# Mutating a minibinder against a WKF domain-containing protein

The starting design is a 64-residue minibinder with three helices, set against a WKF domain-containing protein from Gryllus longicercus.

Target sequence: MKTKKAENVDCDEKVKKRKKVKNVSVKNNVTIQLKSDTNKMRAEKYLMKWHEDRNHWKFEKTLQIWLIKHMFKSSQVSEETFQIFLEYMSASKGQVFQRIKDVCQNIVQSANQWTEQKEAGLSEEEITLKYPDLQQIHDEKYLRARRLLQSLDDTAIKT

Starting binder: QEITEEELDAKIEEDIENWLWFGIRSYEELLEELKKILGPGASKKRIKRLRKIIKRVLKKYEKQ

Predicted complex (target, then binder):
């Protein structure tokens, strides 16, 4: 619960890592009542509340977007949290559904295109020069994108 | 635990960049969603600062 290891330097509850942070307190006791939690901790709590305590859960678009952007790295979204996220997205519909599908499809397509160029004999430097907008996709990111697409496609079939 | 105004600004900038990455690029959309994050008690000064941050980040994003 309240233990932190030094490895996470982003906006930990008392340690700020941002280089341009300065304290600008107001003497008149007007305190910004904002959470000191990192976005990772906020996103984890968000999903856990949705999963375990739905009556006290409320939708937060910022945290949903954060999850969509960062779910591809286990250092940001643990495997346990990612499993809950899959359930969460399968239960969610609306305009975000297509945007997530597009994000994941682009990742899979980029990985496939990179592989095609490697199999054609190009070095990584040659691929980067020839296709400057093409990104090499790490295996973890690829596999999580595939898992999410599978979850979303299963939901779409059910409609 | 409280954060500084600068730490809050940095969190807001990160949120805006994530939204832009996701495809939400309207000044009005960003403002409305970020006001929800700040809550109904946000001061007029904080809201004015929020508007400045949104405009700055949108300008930065256009240059990439």
């Amino acid at each position: 619960m309240k233990t932190k290891k030094a490895e996470n330097v982003d906006c930990d509850e008392k340690v700020k890592k941002r280089k341009k942070v300065k304290n600008v307190s107001v003497k008149n006791n007007v305190t910004i009542q904002l959470k000191s939690d990192t976005n990772k901790m906020r996103a984890e709590k968000y999903l856990m509340k949705w999963h375990e305590d739905r009556n006290h859960w409320k939708f937060e678009k910022t945290l949903q977007i954060w999850l969509i952007k960062h779910m591809f790295k286990s250092s940001q979204v643990s495997e346990e949290t990612f499993q809950i996220f899959l359930e969460y997205m399968s239960a969610s519909k609306g305009q975000v559904f297509q945007r997530i599908k597009d994000v994941c499809q682009n990742i899979v397509q980029s990985a496939n295109q990179w592989t095609e160029q490697k199999e054609a004999g190009l070095s990584e430097e040659e691929i980067t020069l020839k296709y400057p907008d093409l990104q090499q996709i790490h295996d973890e990111k690829y596999l999580r994108a595939r898992r999410l697409l599978q979850s979303l496609d299963d939901t779409a079939i059910k409609t | 635990q409280e954060i500084t105004e600068e730490e809050l600004d940095a969190k807001i900038e990160e949120d805006i960049e994530n939204w832009l990455w996701f495809g939400i690029r309207s000044y009005e959309e960003l403002l409305e969603e970020l006001k929800k994050i700040l809550g109904p008690g946000a001061s007029k000064k904080r809201i004015k600062r929020l508007r400045k941050i949104i405009k700055r980040v949108l300008k930065k994003y256009e240059k990439q």

The binder's first helix supplies most of the interface. Its Trp19, Trp21 and Phe22 lie against a helical surface that includes target Thr62, Ile65, Ile68, Val96 and Val103, while Lys11, Glu14 and Asn18 make hydrogen bonds. Ile37, in the second helix, also meets target Thr62.

All structures and binding effects described here are computed predictions, not experimental measurements. Each round mutates the template, meaning the best design so far, and is judged against it.

## Round 1: Trp19Met

Binder Trp19, in the first helix, hydrogen-bonds to target Thr62 and rests against both Thr62 and Ile65. With methionine here, the design is a far better predicted binder and becomes the template.

Met19 touches only Thr62. The binder shifts, and its Glu33 gains a salt bridge to target Lys61. A slimmer, flexible side chain may let the helices settle more favorably than the rigid indole allows.

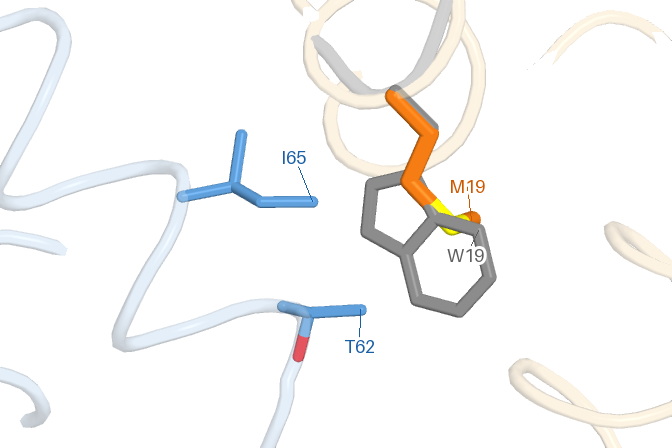
Trp19Met beside target Thr62 and Ile65, with the old binder laid onto the new pose; close-ups show old side chains in gray, new ones in orange and target residues in blue. These views use one predicted model apiece and draw its polar contacts as dashes; only those that persist from model to model count as bonds in the text.

## Round 2: Asp15Asn + Phe22Tyr

In the first helix, Asp15 lies against target Thr62. Phe22 contacts target Ile65, Ile68, Val96 and Arg99, and its backbone hydrogen-bonds to Arg99. The pair yields a better predicted binder, and both mutations are carried forward.

Asn15 hydrogen-bonds to target Asn39, while Tyr22 keeps only Ile65 and Arg99. In the shifted pose, binder Lys11 gains a backbone hydrogen bond to Asn39, and Glu14 nestles against Asn39 and bonds to target Trp66. The Glu33 salt bridge is lost. The richer polar network plausibly explains the gain, though neither mutation can be credited separately.

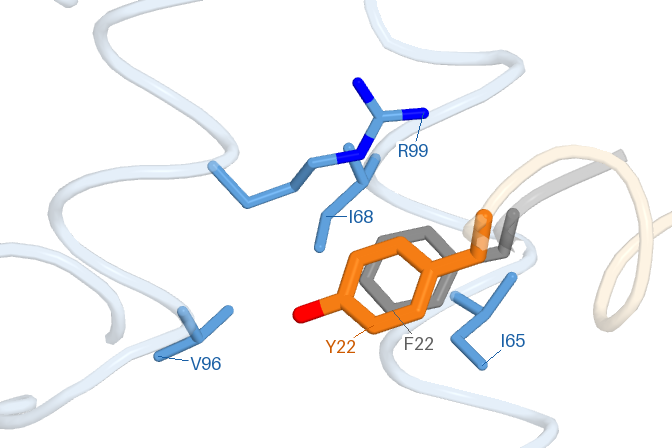
Phe22Tyr with target Ile65, Ile68, Val96 and Arg99.

## Round 3: Glu14Tyr + Asn18Lys + Ile24Phe

Binder Glu14 hydrogen-bonds to target Asn39 and Trp66, Asn18 bonds to target Lys69, and Ile24, in a loop, leans on target Lys61. The variant is a much poorer predicted binder.

It cannot be placed reliably on the target. Lysine at position 18 might repel Lys69, but either added ring could also be responsible.

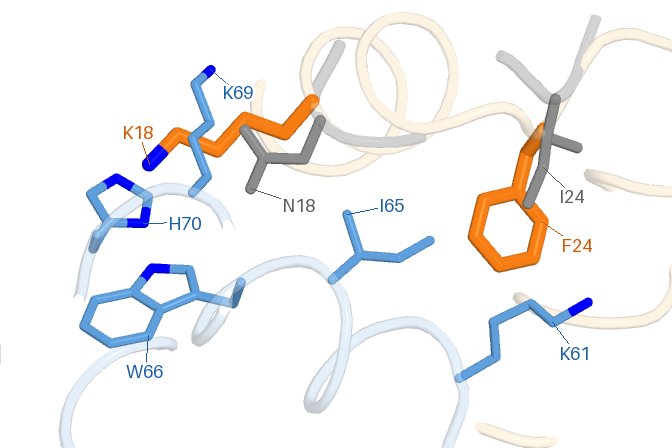
Asn18Lys and Ile24Phe laid onto the template's pose, near target Lys61, Trp66 and Lys69.

## Round 4: Lys60Arg

Lys60, in the binder's third helix, has no lasting contact with the target. Arginine here makes a far poorer predicted binder.

No dependable binding arrangement emerges. The charge is unchanged, and the contacts offer no explanation.

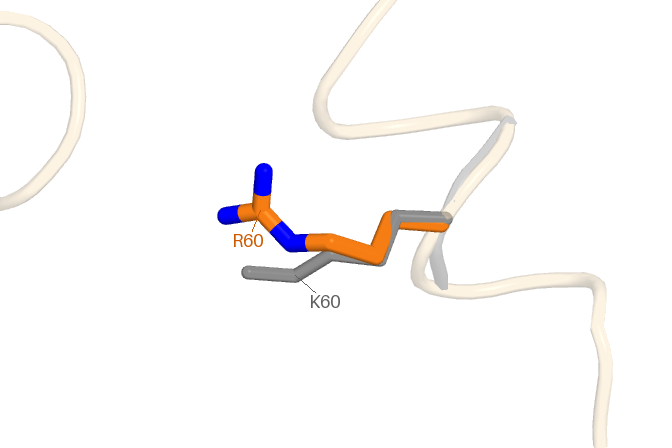
Lys60Arg laid onto the template's pose, with no target residue close enough to draw.

## Round 5: Lys36Arg

Binder Lys36 sits in the second helix without consistently touching the target. This variant, too, is a much poorer predicted binder.

Its placement is uncertain, and no lost side-chain contact accounts for that. The template's modelled pose may simply be fragile.

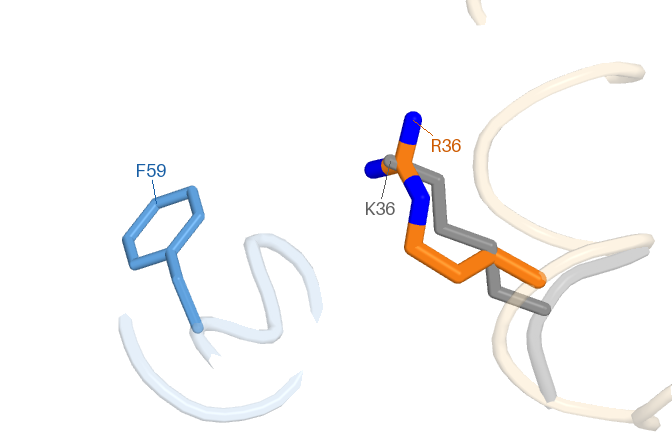
Lys36Arg laid onto the template's pose, near target Phe59.

## Round 6: Gln1Leu + Leu8Gln

At the binder's N-terminus, Gln1 grazes target Ile32, while Leu8 in the first helix rests on target Lys35. Together the mutations give a far poorer predicted binder.

The complex has no well-defined geometry. Glutamine may cover the hydrocarbon stem of Lys35 less well than leucine, but the two effects cannot be separated.

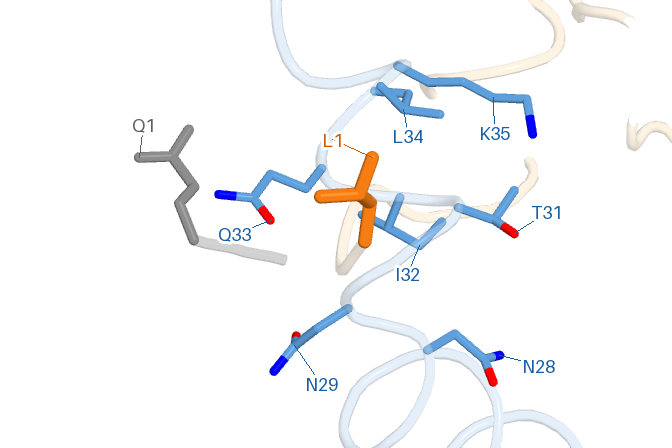
Gln1Leu laid onto the template's pose, near target Thr31, Ile32, Leu34 and Lys35.

## Round 7: Ile3Leu

Ile3, in the binder's opening loop, brushes target Ile32, Lys35 and Ser36. Its isomer leucine leaves the design a much poorer predicted binder.

Leu3 settles against Lys35, but the binder moves. Lys11 loses its backbone bond to target Asn39, and Glu14 loses its packing on Asn39 and its bond to target Trp66. A local contact seems to come at the expense of the polar network.

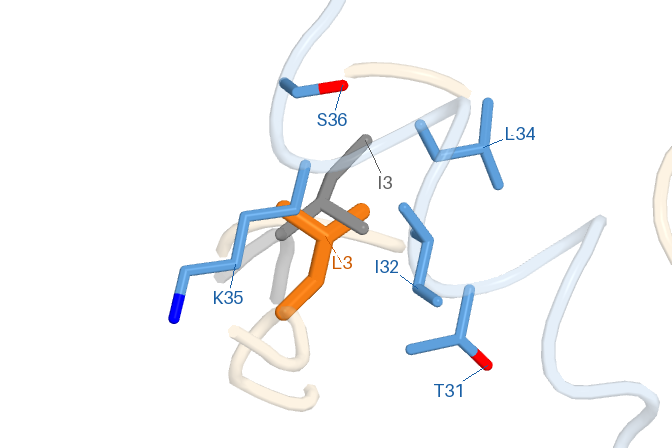
Ile3Leu with target Ile32, Lys35 and Ser36.

## Round 8: Glu14Tyr + Ile37Leu

Binder Glu14 bonds to target Asn39 and Trp66, and Ile37 in the second helix fits against target Arg42 and Thr62. The result is a far poorer predicted binder.

No trustworthy pose is found. Both mutations reshape interface side chains, so either could be the cause.

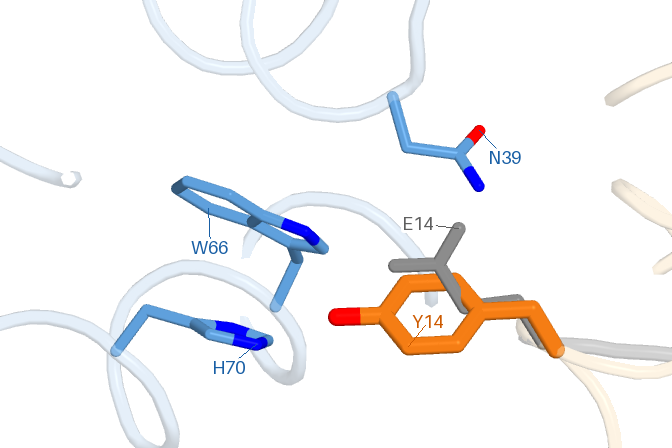
Glu14Tyr laid onto the template's pose, near target Asn39, Trp66 and His70.

## Round 9: Ile37Ala

Here only binder Ile37, the neighbor of target Arg42 and Thr62, is changed. The alanine variant is a much poorer predicted binder.

It finds no settled position on the target. A lone methyl group probably cannot fill the space that isoleucine occupies.

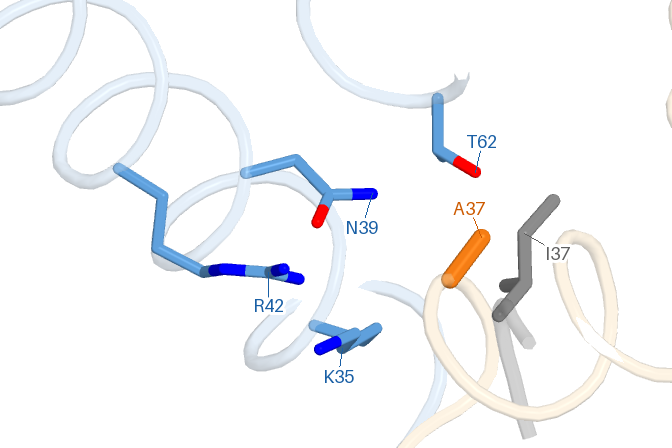
Ile37Ala with target Lys35, Asn39, Arg42 and Thr62.

## Round 10: Ile37Gln

The same isoleucine, lying against target Arg42 and Thr62, now becomes a longer, polar residue. Again the design is a far poorer predicted binder.

Gln37 only skims those partners. As the pose moves, binder Lys11 loses hydrogen bonds to target Lys35 and Asn39, and Glu14 no longer packs against Asn39. Together with alanine, this suggests a need for nonpolar bulk, and perhaps isoleucine's particular shape, since the leucine-containing variant also fares badly.

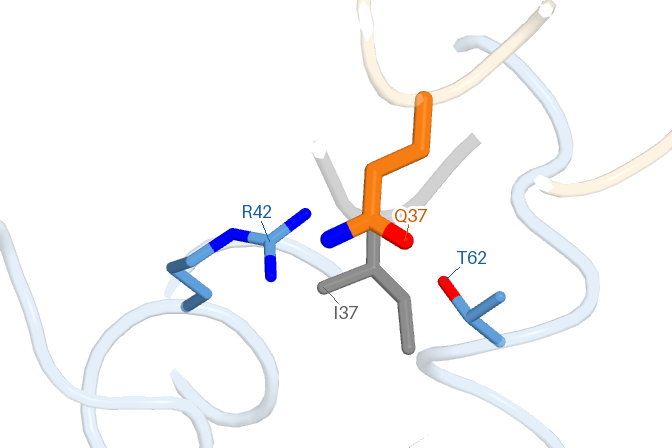
Ile37Gln with target Arg42 and Thr62.

## Round 11: Glu5Gln + Ile24His

Glu5, early in the binder's first helix, has no persistent partner on the target, whereas Ile24 leans on target Lys61. A much poorer predicted binder results.

Its position is unresolved. Histidine may suit the stem of Lys61 less well, or removing a negative charge may matter against this lysine-rich target.

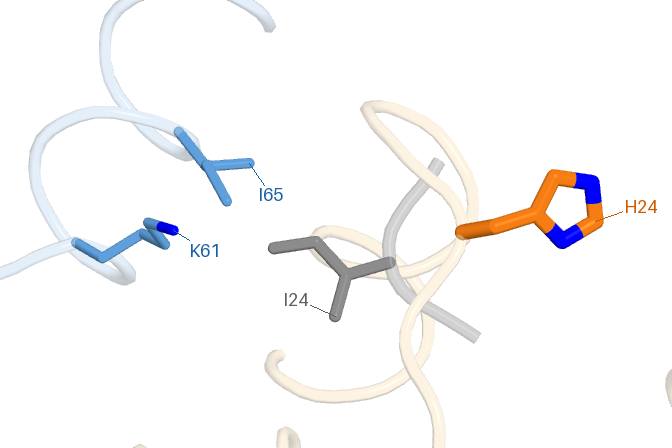
Ile24His laid onto the template's pose, near target Lys61 and Ile65.

## Round 12: Glu2Tyr + Trp21Tyr + Ile24Phe

Binder Glu2 makes no regular target contact, and Ile24 touches target Lys61. Trp21 covers target Ile68 and Lys69, with a backbone hydrogen bond to Arg99. This combination is a far poorer predicted binder.

No reliable pose appears. Tyrosine may cover the Trp21 patch less fully, although the other mutations could contribute.

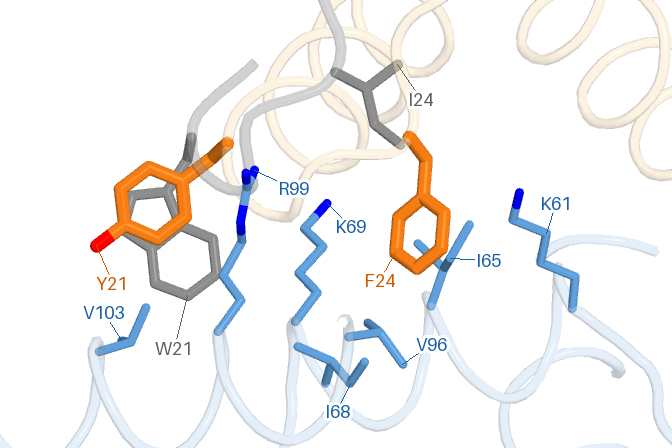
Trp21Tyr and Ile24Phe with target Lys61, Ile68, Lys69, Arg99 and Val103.

## Round 13: Lys11Arg + Asn15Ala + Tyr22Glu

Binder Lys11 hydrogen-bonds to the backbone of target Lys35 and Asp37 and, through its own backbone, to Asn39. Asn15 also bonds to Asn39, and Tyr22 lies on target Ile65 and Arg99. Changing all three produces a much poorer predicted binder.

The binding geometry is left uncertain. Alanine has no hydrogen-bonding side chain, and glutamate replaces an aromatic face with a charge, so several losses may combine.

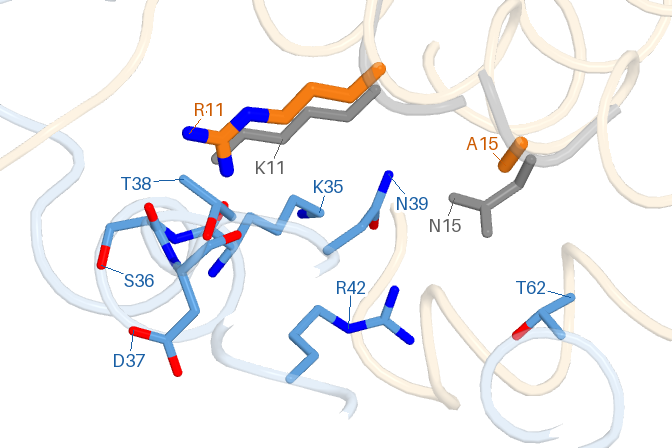
Lys11Arg and Asn15Ala laid onto the template's pose, near target Lys35, Asp37 and Asn39.

## Round 14: Lys11Met + Ile12Leu + Lys44Glu

Binder Lys11 bonds to target Lys35, Asp37 and Asn39. Ile12 in the first helix and Lys44 in the third have no stable target contacts. The variant is a better predicted binder, and all three mutations enter the template.

Met11 gives up the bonds to Lys35 and Asp37, but keeps its backbone bond to Asn39 and now packs against that residue. Leu12 and Glu44 remain off the interface, and in the shifted pose binder Ile24 leaves target Lys61. Closer packing may help, as may a lower positive charge facing a basic target; neither effect is isolated.

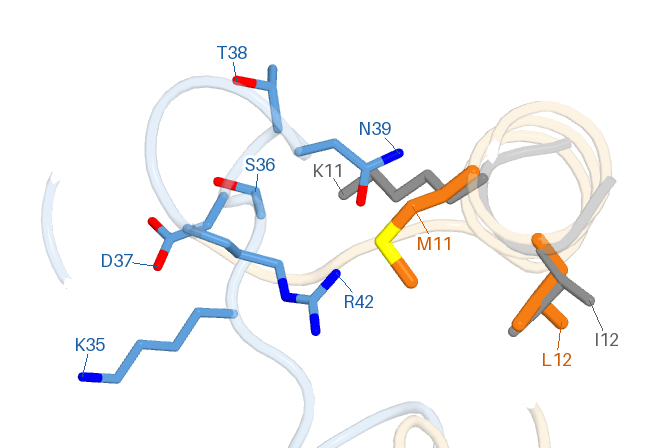
Lys11Met and Ile12Leu with target Lys35, Asp37, Asn39 and Arg42.

## Round 15: Ile3Leu + Lys48Arg

Binder Ile3 now lightly touches target Leu34, Lys35 and Ser36, while Lys48 in the third helix has no consistent contact. The variant is a comparable predicted binder, and the template stands.

The pose shifts, with Leu3 grazing target Thr38 and Arg48 still unengaged. The contrast with round 7 suggests that the cost of Ile3Leu depends on the surrounding sequence.

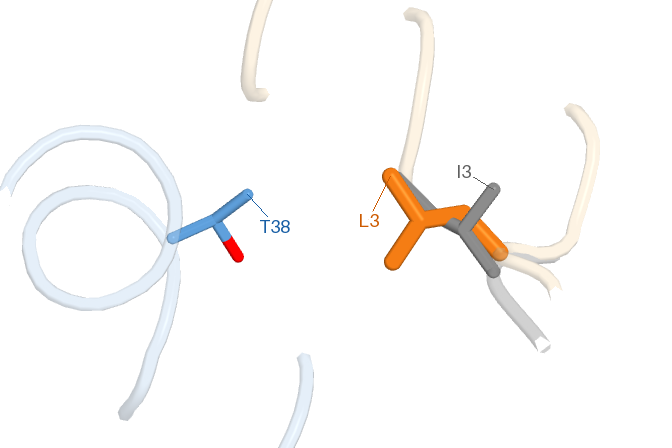
Ile3Leu near target Thr38, with the old binder laid onto the new pose.

## Round 16: Glu2Thr + Glu14Tyr

Binder Glu2 brushes target Val21, Ile32 and Ser36, and Glu14 hydrogen-bonds to target Asn39 and Trp66. Replacing both gives a far poorer predicted binder.

Thr2 just reaches Ser36. Tyr14 lies against Asn39 and Trp66 but hydrogen-bonds to target His70 instead. The binder shifts, restoring Ile24's contact with target Lys61 but breaking Met11's backbone bond to Asn39. Disruption around Asn39 is a plausible cause, as is the loss of negative charge.

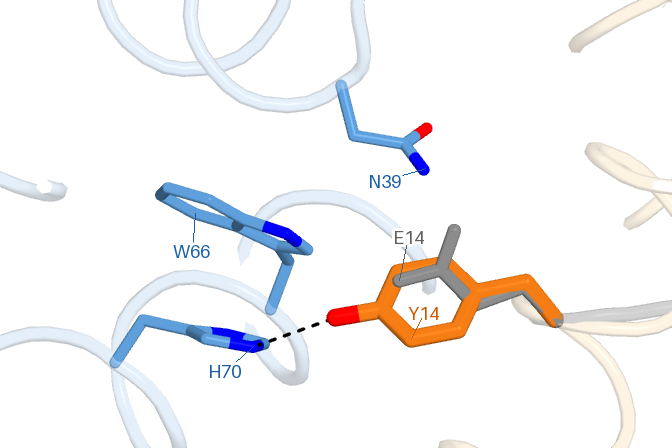
Glu14Tyr with target Asn39, Trp66 and His70, the old binder laid onto the new pose.

## Round 17: Ile54Val + Glu62Ala

Ile54 and Glu62 belong to the binder's third helix, and neither holds a target contact. The design is neither a clearly better nor a clearly poorer predicted binder, so the template is retained.

Although the pose shifts, Val54 and Ala62 stay off the interface, which probably explains the indifference.

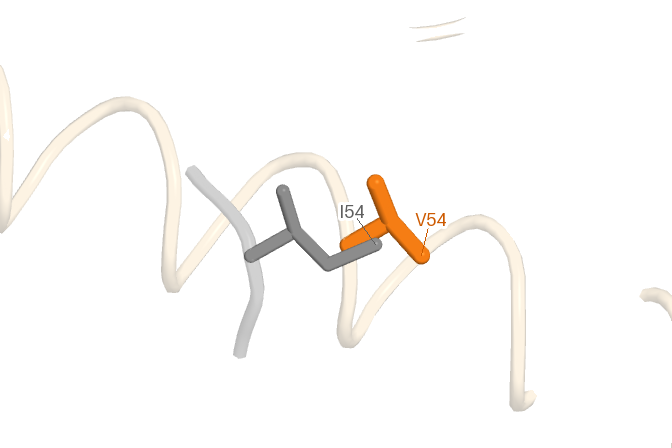
Ile54Val, with no target residue close enough to draw.

## The final design

The best design overall comes from round 14 and carries Lys11Met + Ile12Leu + Asp15Asn + Trp19Met + Phe22Tyr + Lys44Glu. It is a far better predicted binder than the starting design, with a confidently modelled interface.

Final binder: QEITEEELDAMLEENIENMLWYGIRSYEELLEELKKILGPGASEKRIKRLRKIIKRVLKKYEKQ

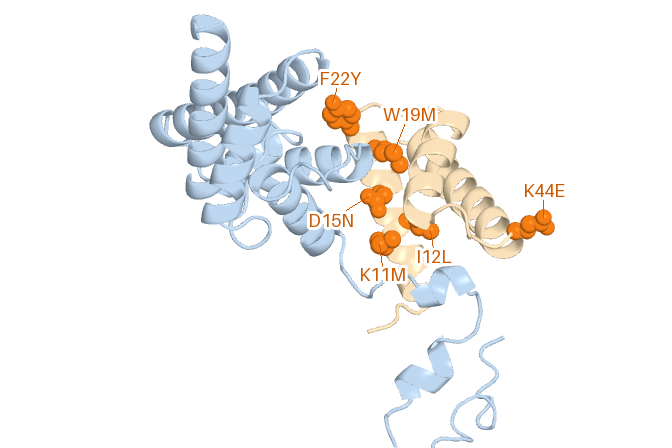
The whole final complex, with the target pale blue, the binder pale orange and side chains that differ from the start as orange spheres.

## What the predictions favor

The predictions favor a polar network around target Asn39. Binder Met11 offers packing and a backbone hydrogen bond, Asn15 a neutral amide, and Glu14 a carboxylate that also reaches target Trp66. Further along, binder Asn18 bonds to target Lys69.

Beside this network, the favored side chains provide nonpolar surface: flexible Met19 on target Thr62, broad Trp21 on Ile68, Lys69 and Val103, and aromatic Tyr22 on Ile65 and Arg99. From the second helix, branched Ile37 meets target Arg42 and Thr62, while Glu29 forms a salt bridge with target Lys61 and Glu33 rests against it.

The clearest things to avoid are tryptophan at binder position 19 and a small or polar residue at 37. Tyrosine at 14 and rings at 24 are also suspect, though they appear only alongside other mutations. Even conservative changes away from the interface can unsettle the modelled complex, so each needs checking in the sequence that will carry it.